Reading a minibinder interface, mutation by mutation

The surface this binder covers is mostly helical. It runs from the target's first helix to neighboring helices that offer methionine, proline, threonine and tyrosine side chains, with a few charged residues among them. The target is a glycine transporter domain-containing protein from Corynebacterium, and the binder is a three-helix minibinder of 63 residues.

Target sequence: MATVDPTILALYQTLDLIGVVLNGAIGGSIARQRNFDIIGFAFLALFSALGGGMLRDTLMQRGTPAAIAEPMYMGMAILGGLLAMVIHLKGRAWELFRVHGDAIILGVWAVTGTTKALTYGMPWASAMFMGMLTAVGGGMIRDIATGSIPSIFGGNTLYATPAIFSSAIMVGFHAAGHDAVGMIAATTLGAGFAILAYWRGWVLPTVIEQEQARRRRKAGKGKQP

Starting binder sequence: PEPPPGMTPDQKLLWYFFYGTPREHVDYLRRLLARRDDSPGERLARDLVRFEAALYDFFDALR

Structure prediction before any mutation:
Amino acid sequence: MATVDPTILALYQTLDLIGVVLNGAIGGSIARQRNFDIIGFAFLALFSALGGGMLRDTLMQRGTPAAIAEPMYMGMAILGGLLAMVIHLKGRAWELFRVHGDAIILGVWAVTGTTKALTYGMPWASAMFMGMLTAVGGGMIRDIATGSIPSIFGGNTLYATPAIFSSAIMVGFHAAGHDAVGMIAATTLGAGFAILAYWRGWVLPTVIEQEQARRRRKAGKGKQP
Amino acid sequence: PEPPPGMTPDQKLLWYFFYGTPREHVDYLRRLLARRDDSPGERLARDLVRFEAALYDFFDALR
Repeated sequence: MATVDPTILALYQTLDLIGVVLNGAIGGSIARQRNFDIIGFAFLALFSALGGGMLRDTLMQRGTPAAIAEPMYMGMAILGGLLAMVIHLKGRAWELFRVHGDAIILGVWAVTGTTKALTYGMPWASAMFMGMLTAVGGGMIRDIATGSIPSIFGGNTLYATPAIFSSAIMVGFHAAGHDAVGMIAATTLGAGFAILAYWRGWVLPTVIEQEQARRRRKAGKGKQP
Repeated sequence: PEPPPGMTPDQKLLWYFFYGTPREHVDYLRRLLARRDDSPGERLARDLVRFEAALYDFFDALR
């Protein structure tokens, strides 16, 4: 079967912690934009960084979520928020770093969330949902907590779609018995998809936009004869 | 929780990844990587895992 390389699993562990710090910084930068106090920074840093994993672990009911059980996760999330509080994270350099780093972390978290659910015996559809939730759930909680409609629900470049894509690839590799190769492939392809979607400006059409497109096609067909 | 008996080190590593706590996984990674120093990638992974284990110790001490 697939061989497990400790170096690969060490990479995923390191990327997980980097993702916690990065998403804590994203939460902190939003708290700064909203002119929140120290409590607002802590709240947004914690939920942005850890919310997806907490949702996943809670729904899988396999004990206390890692984010609550291990003070290191809270520490790293707060570190990210503190960086955003002390350093005004803005501009093109921050945007490029955030987008590319977050895309990589999206792939990492989609893969680890999907794989954890599959290993715990969940059906493949539920495992894909857990992967997507792990990847985007923190941002969703953060957006709701700040009174915004979550950005993954529309009008923005594709983010949840690459997470689902990564999870689906991981499901396929898990079914084939190649977990280690699947983790790398799914992360890379999901992150690549998210990065490509950002640079190409891909968005999903809304229901109303689809309705208007159907009406234009129908009107065009009526003029044809 | 404890891995079933008879597992190889690589099987235990995967077991800790899926069923262990993050601390248990990092601790086992550290032990396995301490013996592996054959490439720049392995040295980097070992050093990163050592640093991460020290971070766990630091935050545990604050508890």

All structures and binding outcomes here are computational estimates, and none has been measured.

At the start, the binder's first helix reaches target Leu9, Thr115, Thr119 and Tyr120. Its second lies along target Pro6, Leu9 and Gln13, and its third extends from target Thr7 and Thr14 to Met72 and Met76. Each round mutates the parent sequence, meaning the best binder so far, and is judged against it.

1. Problem: True or false: R36W would cost the binder some of its binding. Solution: True, a large loss is predicted, and the parent sequence stays. Binder Arg36, in a loop, forms a salt bridge with target Asp5 and rests against Pro6. Tryptophan is bulky and uncharged, and either property might hurt here, but the variant cannot be placed reliably enough to tell.

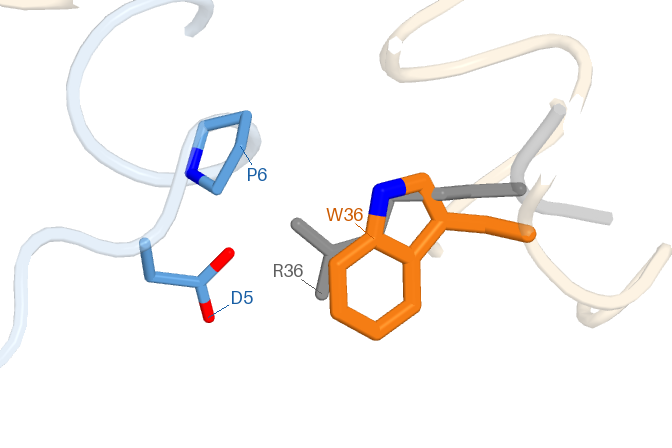
R36W is overlaid on the parent's pose, with the old side chain in gray, the new one in orange, and target Asp5 and Pro6 in blue. The close-ups each come from a single predicted structure, whose polar contacts are dashed; only those that persist from model to model count as bonds in the text.

2. Problem: How would you rate F18Y with L33A? Solution: Most likely very harmful, by prediction, so the pair is dropped. In the first helix, binder Phe18 contacts target Thr115 and Thr119, while binder Leu33 in the second covers target Pro6. Alanine may leave that proline less covered, but the new arrangement is uncertain and neither mutation can be blamed alone.

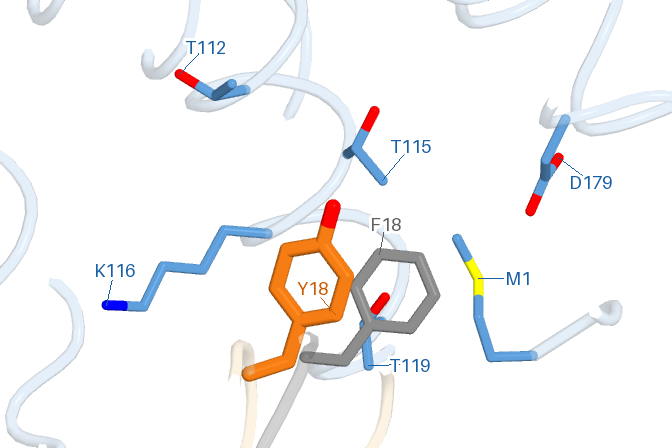
F18Y is shown with target residues including Thr115, Thr119 and Asp179.

3. Problem: Is R23I worth making? Solution: Probably not; binding is predicted to fall, and the arginine is kept. Binder Arg23, in the second helix, only grazes target Glu70, and no dependable position emerges for the isoleucine. So slight a contact explains little, although losing a positive charge near a glutamate could matter.

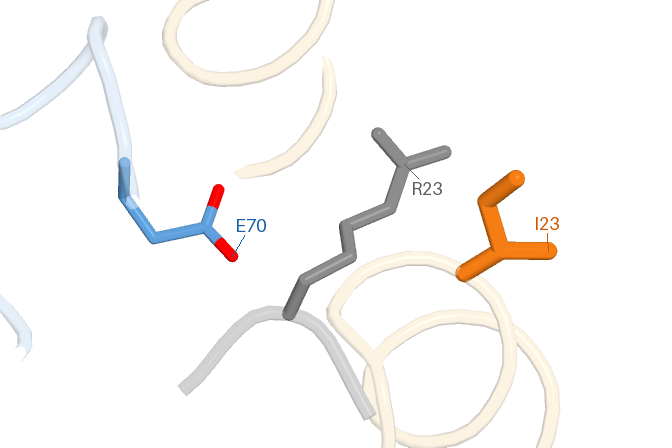
R23I is overlaid on the parent's pose beside target Glu70.

4. Problem: How does a variant with F17Y, R36Y and E42D bind compared with the parent sequence? Solution: It is predicted to bind more weakly and is set aside. Binder Phe17, in the first helix, sits against target Leu9 and Met183, nonpolar neighbors that may suit a hydroxyl poorly. Binder Arg36 gives up the charge that pairs with target Asp5, and binder Glu42, which brushes target Thr7, is shortened. With no trustworthy structure, these effects remain entangled.

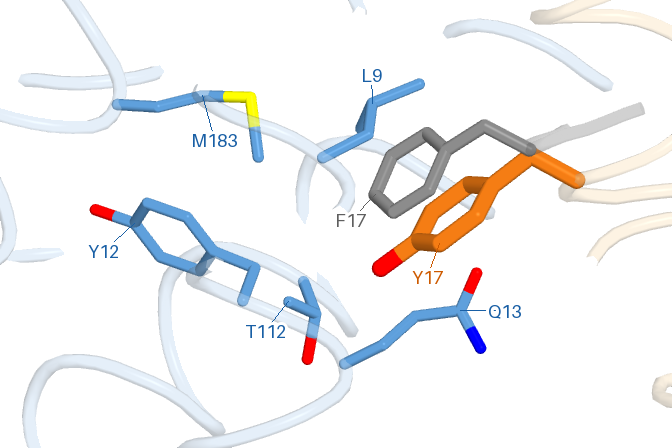
F17Y is shown with target Leu9, Tyr12, Gln13, Thr112 and Met183.

5. Problem: Are Y19Q, P22F and F59Q together likely to strengthen binding? Solution: No, they are predicted to weaken it greatly, and none is kept. Binder Tyr19 lies against target Thr119 and Tyr120, binder Pro22 against target Ala66 and Tyr73, and binder Phe59 against target Pro71, Met72, Gly75 and Met76. Trading two rings for polar amides while enlarging the proline could disturb all three patches, though the resulting contacts are unresolved.

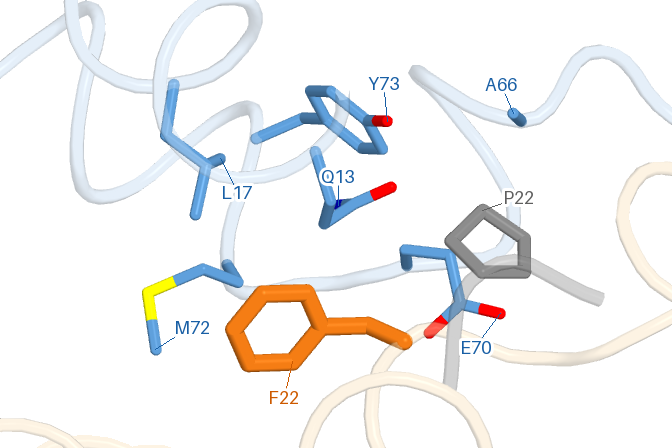
P22F is shown with target residues including Ala66, Glu70, Met72 and Tyr73.

6. Problem: Might the Y56V variant bind more poorly? Solution: No; predicted binding is similar, and the parent sequence stands. In the third helix, binder Tyr56 touches target Glu70 and Met72, whereas valine keeps only Met72. Elsewhere there are gains, such as binder Phe17 meeting target Tyr12, and losses, such as binder Pro22 leaving target Ala66. A smaller nonpolar side chain appears sufficient here.

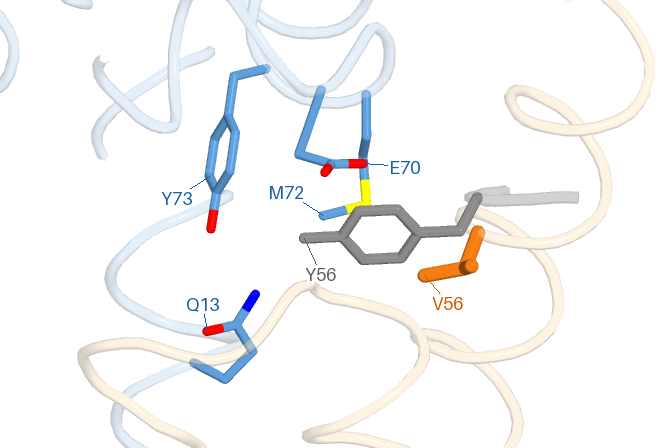
Y56V is shown with target Gln13, Glu70, Met72 and Tyr73.

7. Problem: True or false: Q11E, F18Y and Y19F together would cost some binding. Solution: False; a gain is predicted, and this variant becomes the parent sequence. Binder Tyr18 keeps the packing against target Thr115 and Thr119, exchanging a backbone hydrogen bond to target Tyr120 for a hydrogen bond to Asp179. Binder Phe19 loses the bond to target Thr119's backbone but still lies against Thr119 and Tyr120, and its own backbone bonds to target Arg62. Binder Glu11 just reaches target Met1, where glutamine had no steady partner. The new hydrogen bonds may help, but credit belongs to the set.

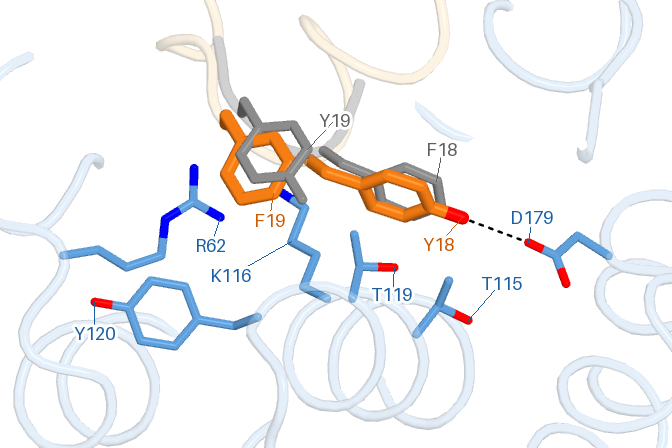
F18Y and Y19F are shown with target residues including Arg62, Thr119, Tyr120 and Asp179.

8. Problem: How would you rate R23K with E52T? Solution: Harmful to predicted binding, most likely, so neither carries forward. Binder Glu52, in the third helix, hydrogen-bonds to target Thr14 and leans on Leu17. Threonine is shorter and less favorable in a helix, which may matter. Lysine preserves the charge near target Glu70, but it cannot be cleared of blame, and the variant's placement is uncertain.

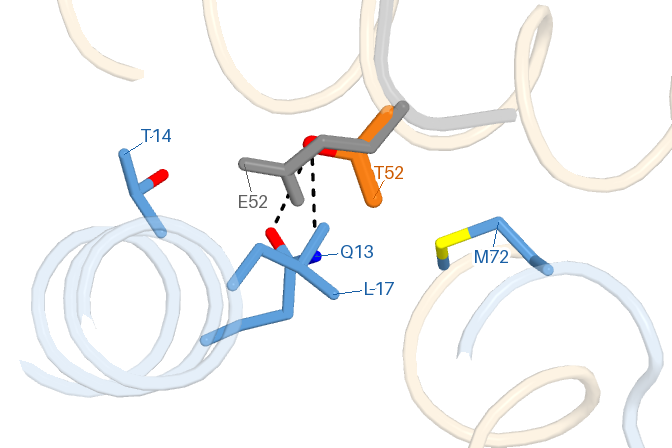
E52T is shown with target Gln13, Thr14, Leu17 and Met72.

9. Problem: Is it worth combining E11F, F19Y and D60M? Solution: Probably not; binding is predicted to fall sharply, and the parent sequence stays. Replacing binder Asp60 removes a negative charge near target Glu70, binder position 19 regains its original tyrosine, and binder Glu11, at the fringe by target Met1, becomes aromatic. No reliable complex results, and the old contacts do not explain so large a loss.

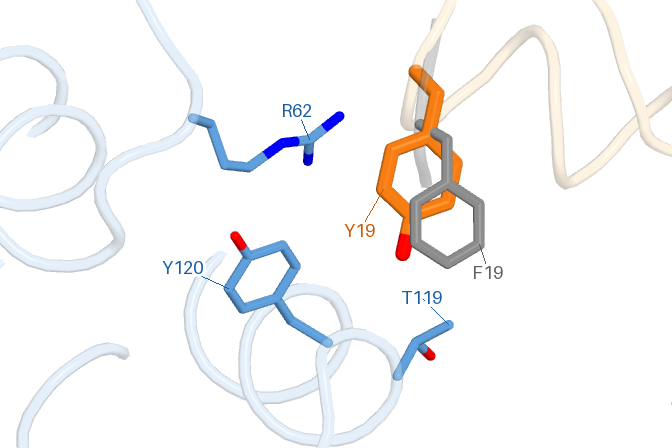
F19Y is overlaid on the parent's pose near target Arg62, Thr119 and Tyr120.

10. Problem: How does the L33Y variant bind compared with the parent sequence? Solution: More weakly, in the prediction, so leucine remains. Binder Leu33 joins binder Leu29 and Leu32 around target Pro6. Where the tyrosine would settle is unclear, but a medium aliphatic side chain plausibly fits against the proline better than a long ring with a polar tip.

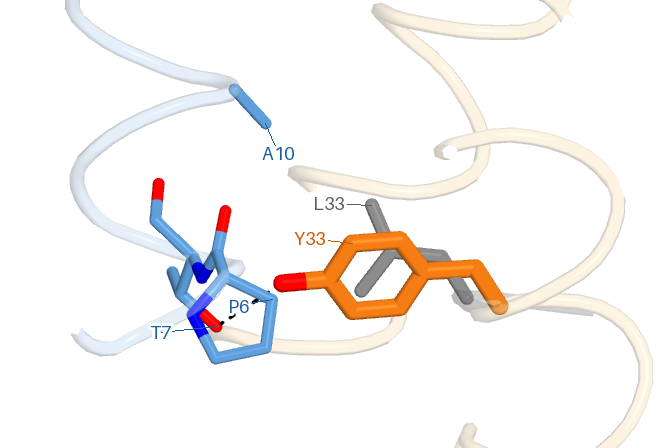
L33Y is shown with target Pro6, Thr7 and Ala10.

11. Problem: Is V26A with L55Y likely to strengthen binding? Solution: No, a large weakening is predicted, and both are discarded. Binder Val26, in the second helix, contacts target Gln13, and binder Leu55, in the third, meets target Met72 and Met76. Alanine might leave a gap while tyrosine crowds the methionines. Both ideas are inferences from the parent, since the variant has no well-defined fit.

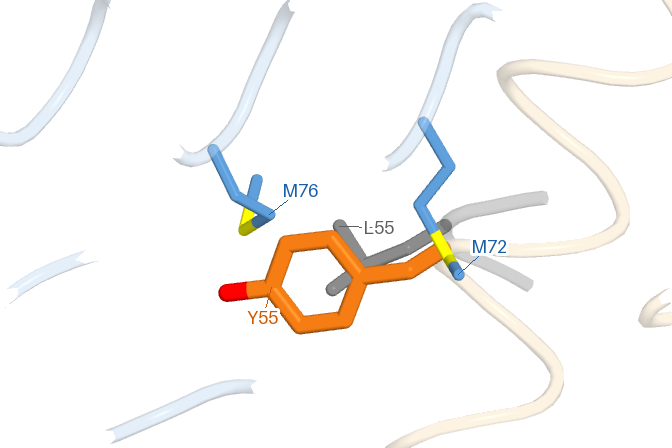
L55Y is shown with target Met72 and Met76.

12. Problem: Might a variant with Y18A and E52I bind more poorly? Solution: No; it is expected to bind better and becomes the parent sequence. Binder Ala18 gives up target Asp179 and Thr115, keeps Thr119, and bonds through its backbone to Arg62. Binder Gly20 also gains a backbone bond to target Arg62, while binder Phe17 leaves target Met183, meets Thr115 and makes a backbone bond to Lys116. Removing the ring may let this segment settle differently. Meanwhile binder Ile52 loses the hydrogen bond to target Thr14 but lies against Gln13, Thr14 and Leu17. This round alone cannot divide the credit.

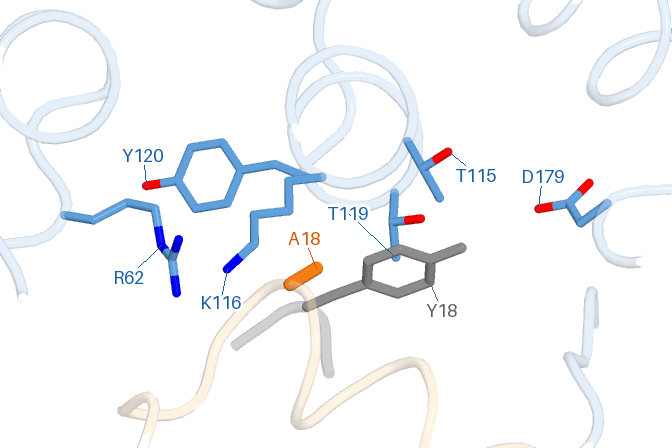
Y18A is shown with target residues including Arg62, Thr115, Lys116 and Thr119.

13. Problem: True or false: F17L with F59Y would cost some binding. Solution: True, the computed loss is large, and both phenylalanines stay. Binder Phe17 nestles among target Leu9, Thr112, Thr115 and Lys116, whereas leucine only skims the last two and lacks the backbone bond. Binder Tyr59 keeps the parent's contacts with target Pro71, Met72 and Gly75. The contacts point toward F17L, though it is not tested alone.

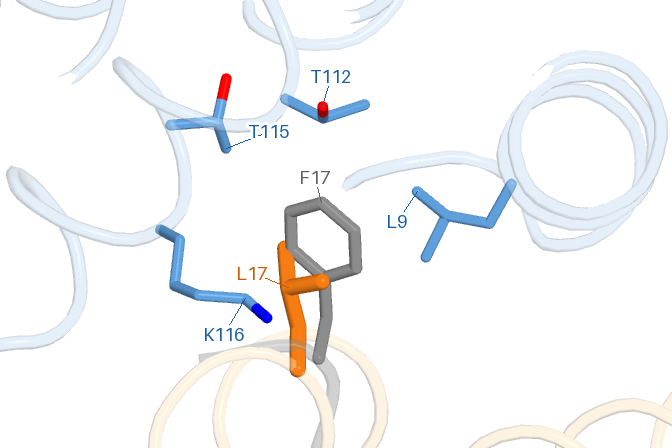
F17L is shown with target Leu9, Thr112, Thr115 and Lys116.

14. Problem: How would you rate A18Q, G20E and L55W together? Solution: Most likely very harmful, according to the prediction, so the parent sequence holds. Binder Ala18 and Gly20 both offer backbone hydrogen bonds to target Arg62, and binder Leu55 touches target Met76. Every replacement is larger, so crowding is plausible, but the modelled complex is too uncertain to show where.

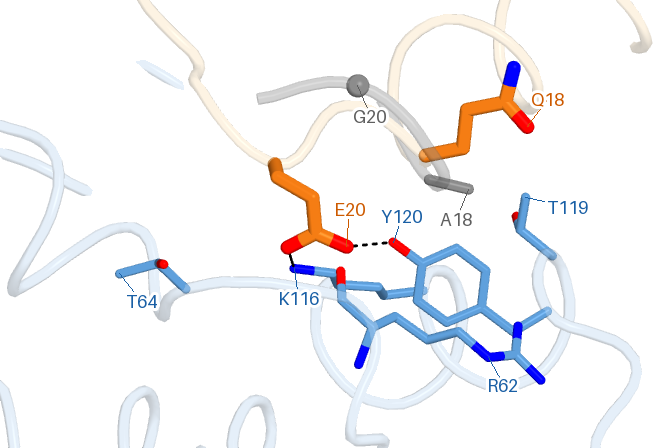
A18Q and G20E are shown with target Arg62, Thr64, Lys116, Thr119 and Tyr120.

15. Problem: Is L13A worth making? Solution: Probably, yes. A gain in binding is predicted, and the variant becomes the parent sequence. In the first helix, binder Leu13 presses on target Pro6 and Leu9, which alanine hardly reaches. However, binder Asp10, Leu14 and Phe59 gain contacts with target Pro6, Thr3 and Met76, respectively, suggesting that less bulk lets the binder seat better. Binder Arg36 loses its contacts with target Asp5 and Pro6, so that salt bridge seems dispensable in this setting.

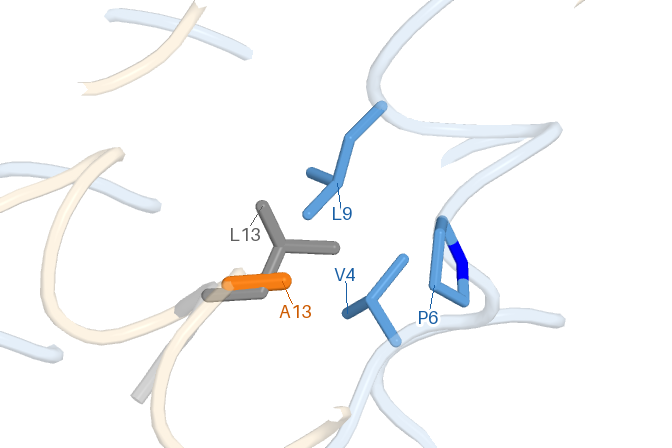
L13A is shown with target Val4, Pro6 and Leu9.

16. Problem: How does the I52E variant bind compared with the parent sequence? Solution: About equally well, by prediction, and isoleucine is retained. Binder Glu52 recovers its hydrogen bond to target Thr14 and still touches Leu17, but both it and binder His25 lose contact with target Gln13. These changes may offset each other. The tie hints that Y18A drives the gain in round 12, although the background now differs.

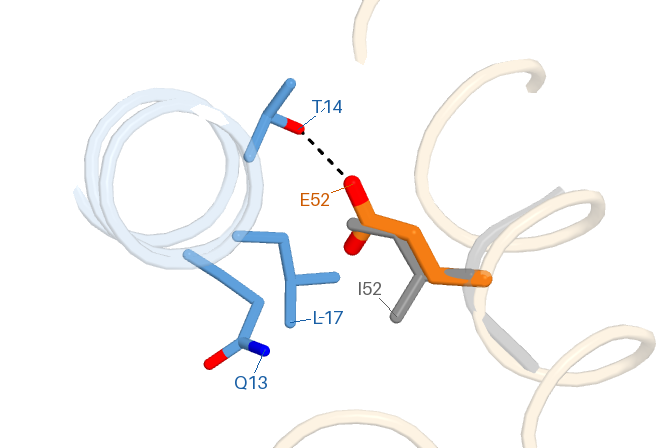
I52E is shown with target Gln13, Thr14 and Leu17.

17. Problem: Is G20W likely to strengthen binding? Solution: No, it is predicted to weaken it, and glycine stays. Binder Gly20, in the loop after the first helix, bonds through its backbone to target Arg62. Tryptophan makes only glancing contact there, and binder His25 loses its hydrogen bond to target Gln13. The loop probably benefits from glycine's small size or backbone freedom.

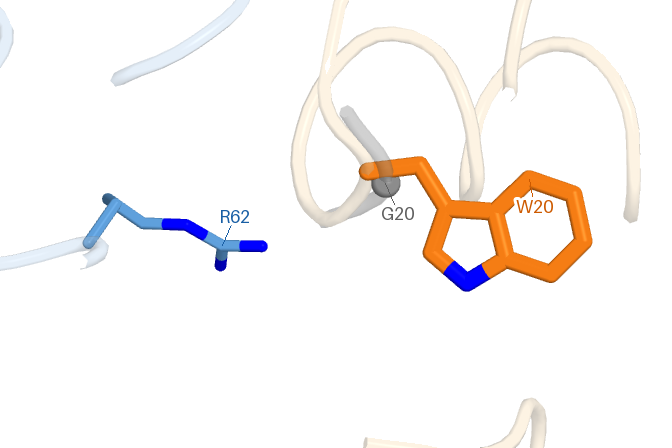
G20W is shown with target Arg62.

The best design overall comes from round 15. It carries Q11E, L13A, F18A, Y19F and E52I relative to the start, is predicted to bind far better, and has a confidently modelled interface.

Final binder sequence: PEPPPGMTPDEKALWYFAFGTPREHVDYLRRLLARRDDSPGERLARDLVRFIAALYDFFDALR

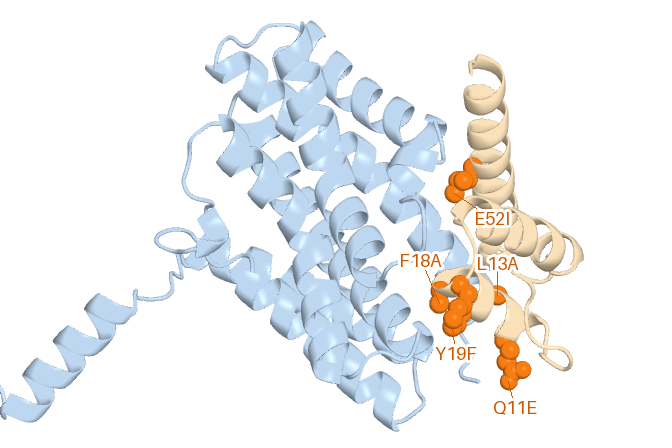
The whole final complex shows the target in pale blue, the binder in pale orange, and the side chains that differ from the start as orange spheres.

What, then, does this target want from a binder? In and just after the binder's first helix, the predictions favor aromatic rings with small neighbors. Binder Phe17 fits among target Leu9, Thr112, Thr115 and Lys116, and binder Phe19 covers target Thr119 and Tyr120. Alanine is favored at binder positions 13 and 18 and glycine at 20, with the latter two presenting their backbones to target Arg62.

Along the other helices, the favored design keeps binder Leu29, Leu32 and Leu33 around target Pro6, binder His25 and Val26 at target Gln13, and binder Leu55 and Phe59 on the patch around target Met76. There is latitude at binder position 52, where isoleucine and glutamate fare alike, and at 56, where valine matches tyrosine in the starting design.

The predictions disfavor tryptophan at binder positions 20 and 36, tyrosine at 33 and isoleucine in place of Arg23. Shrinking binder Phe17 or putting a large ring at 55 also looks unfavorable, though that evidence comes only from combined mutations.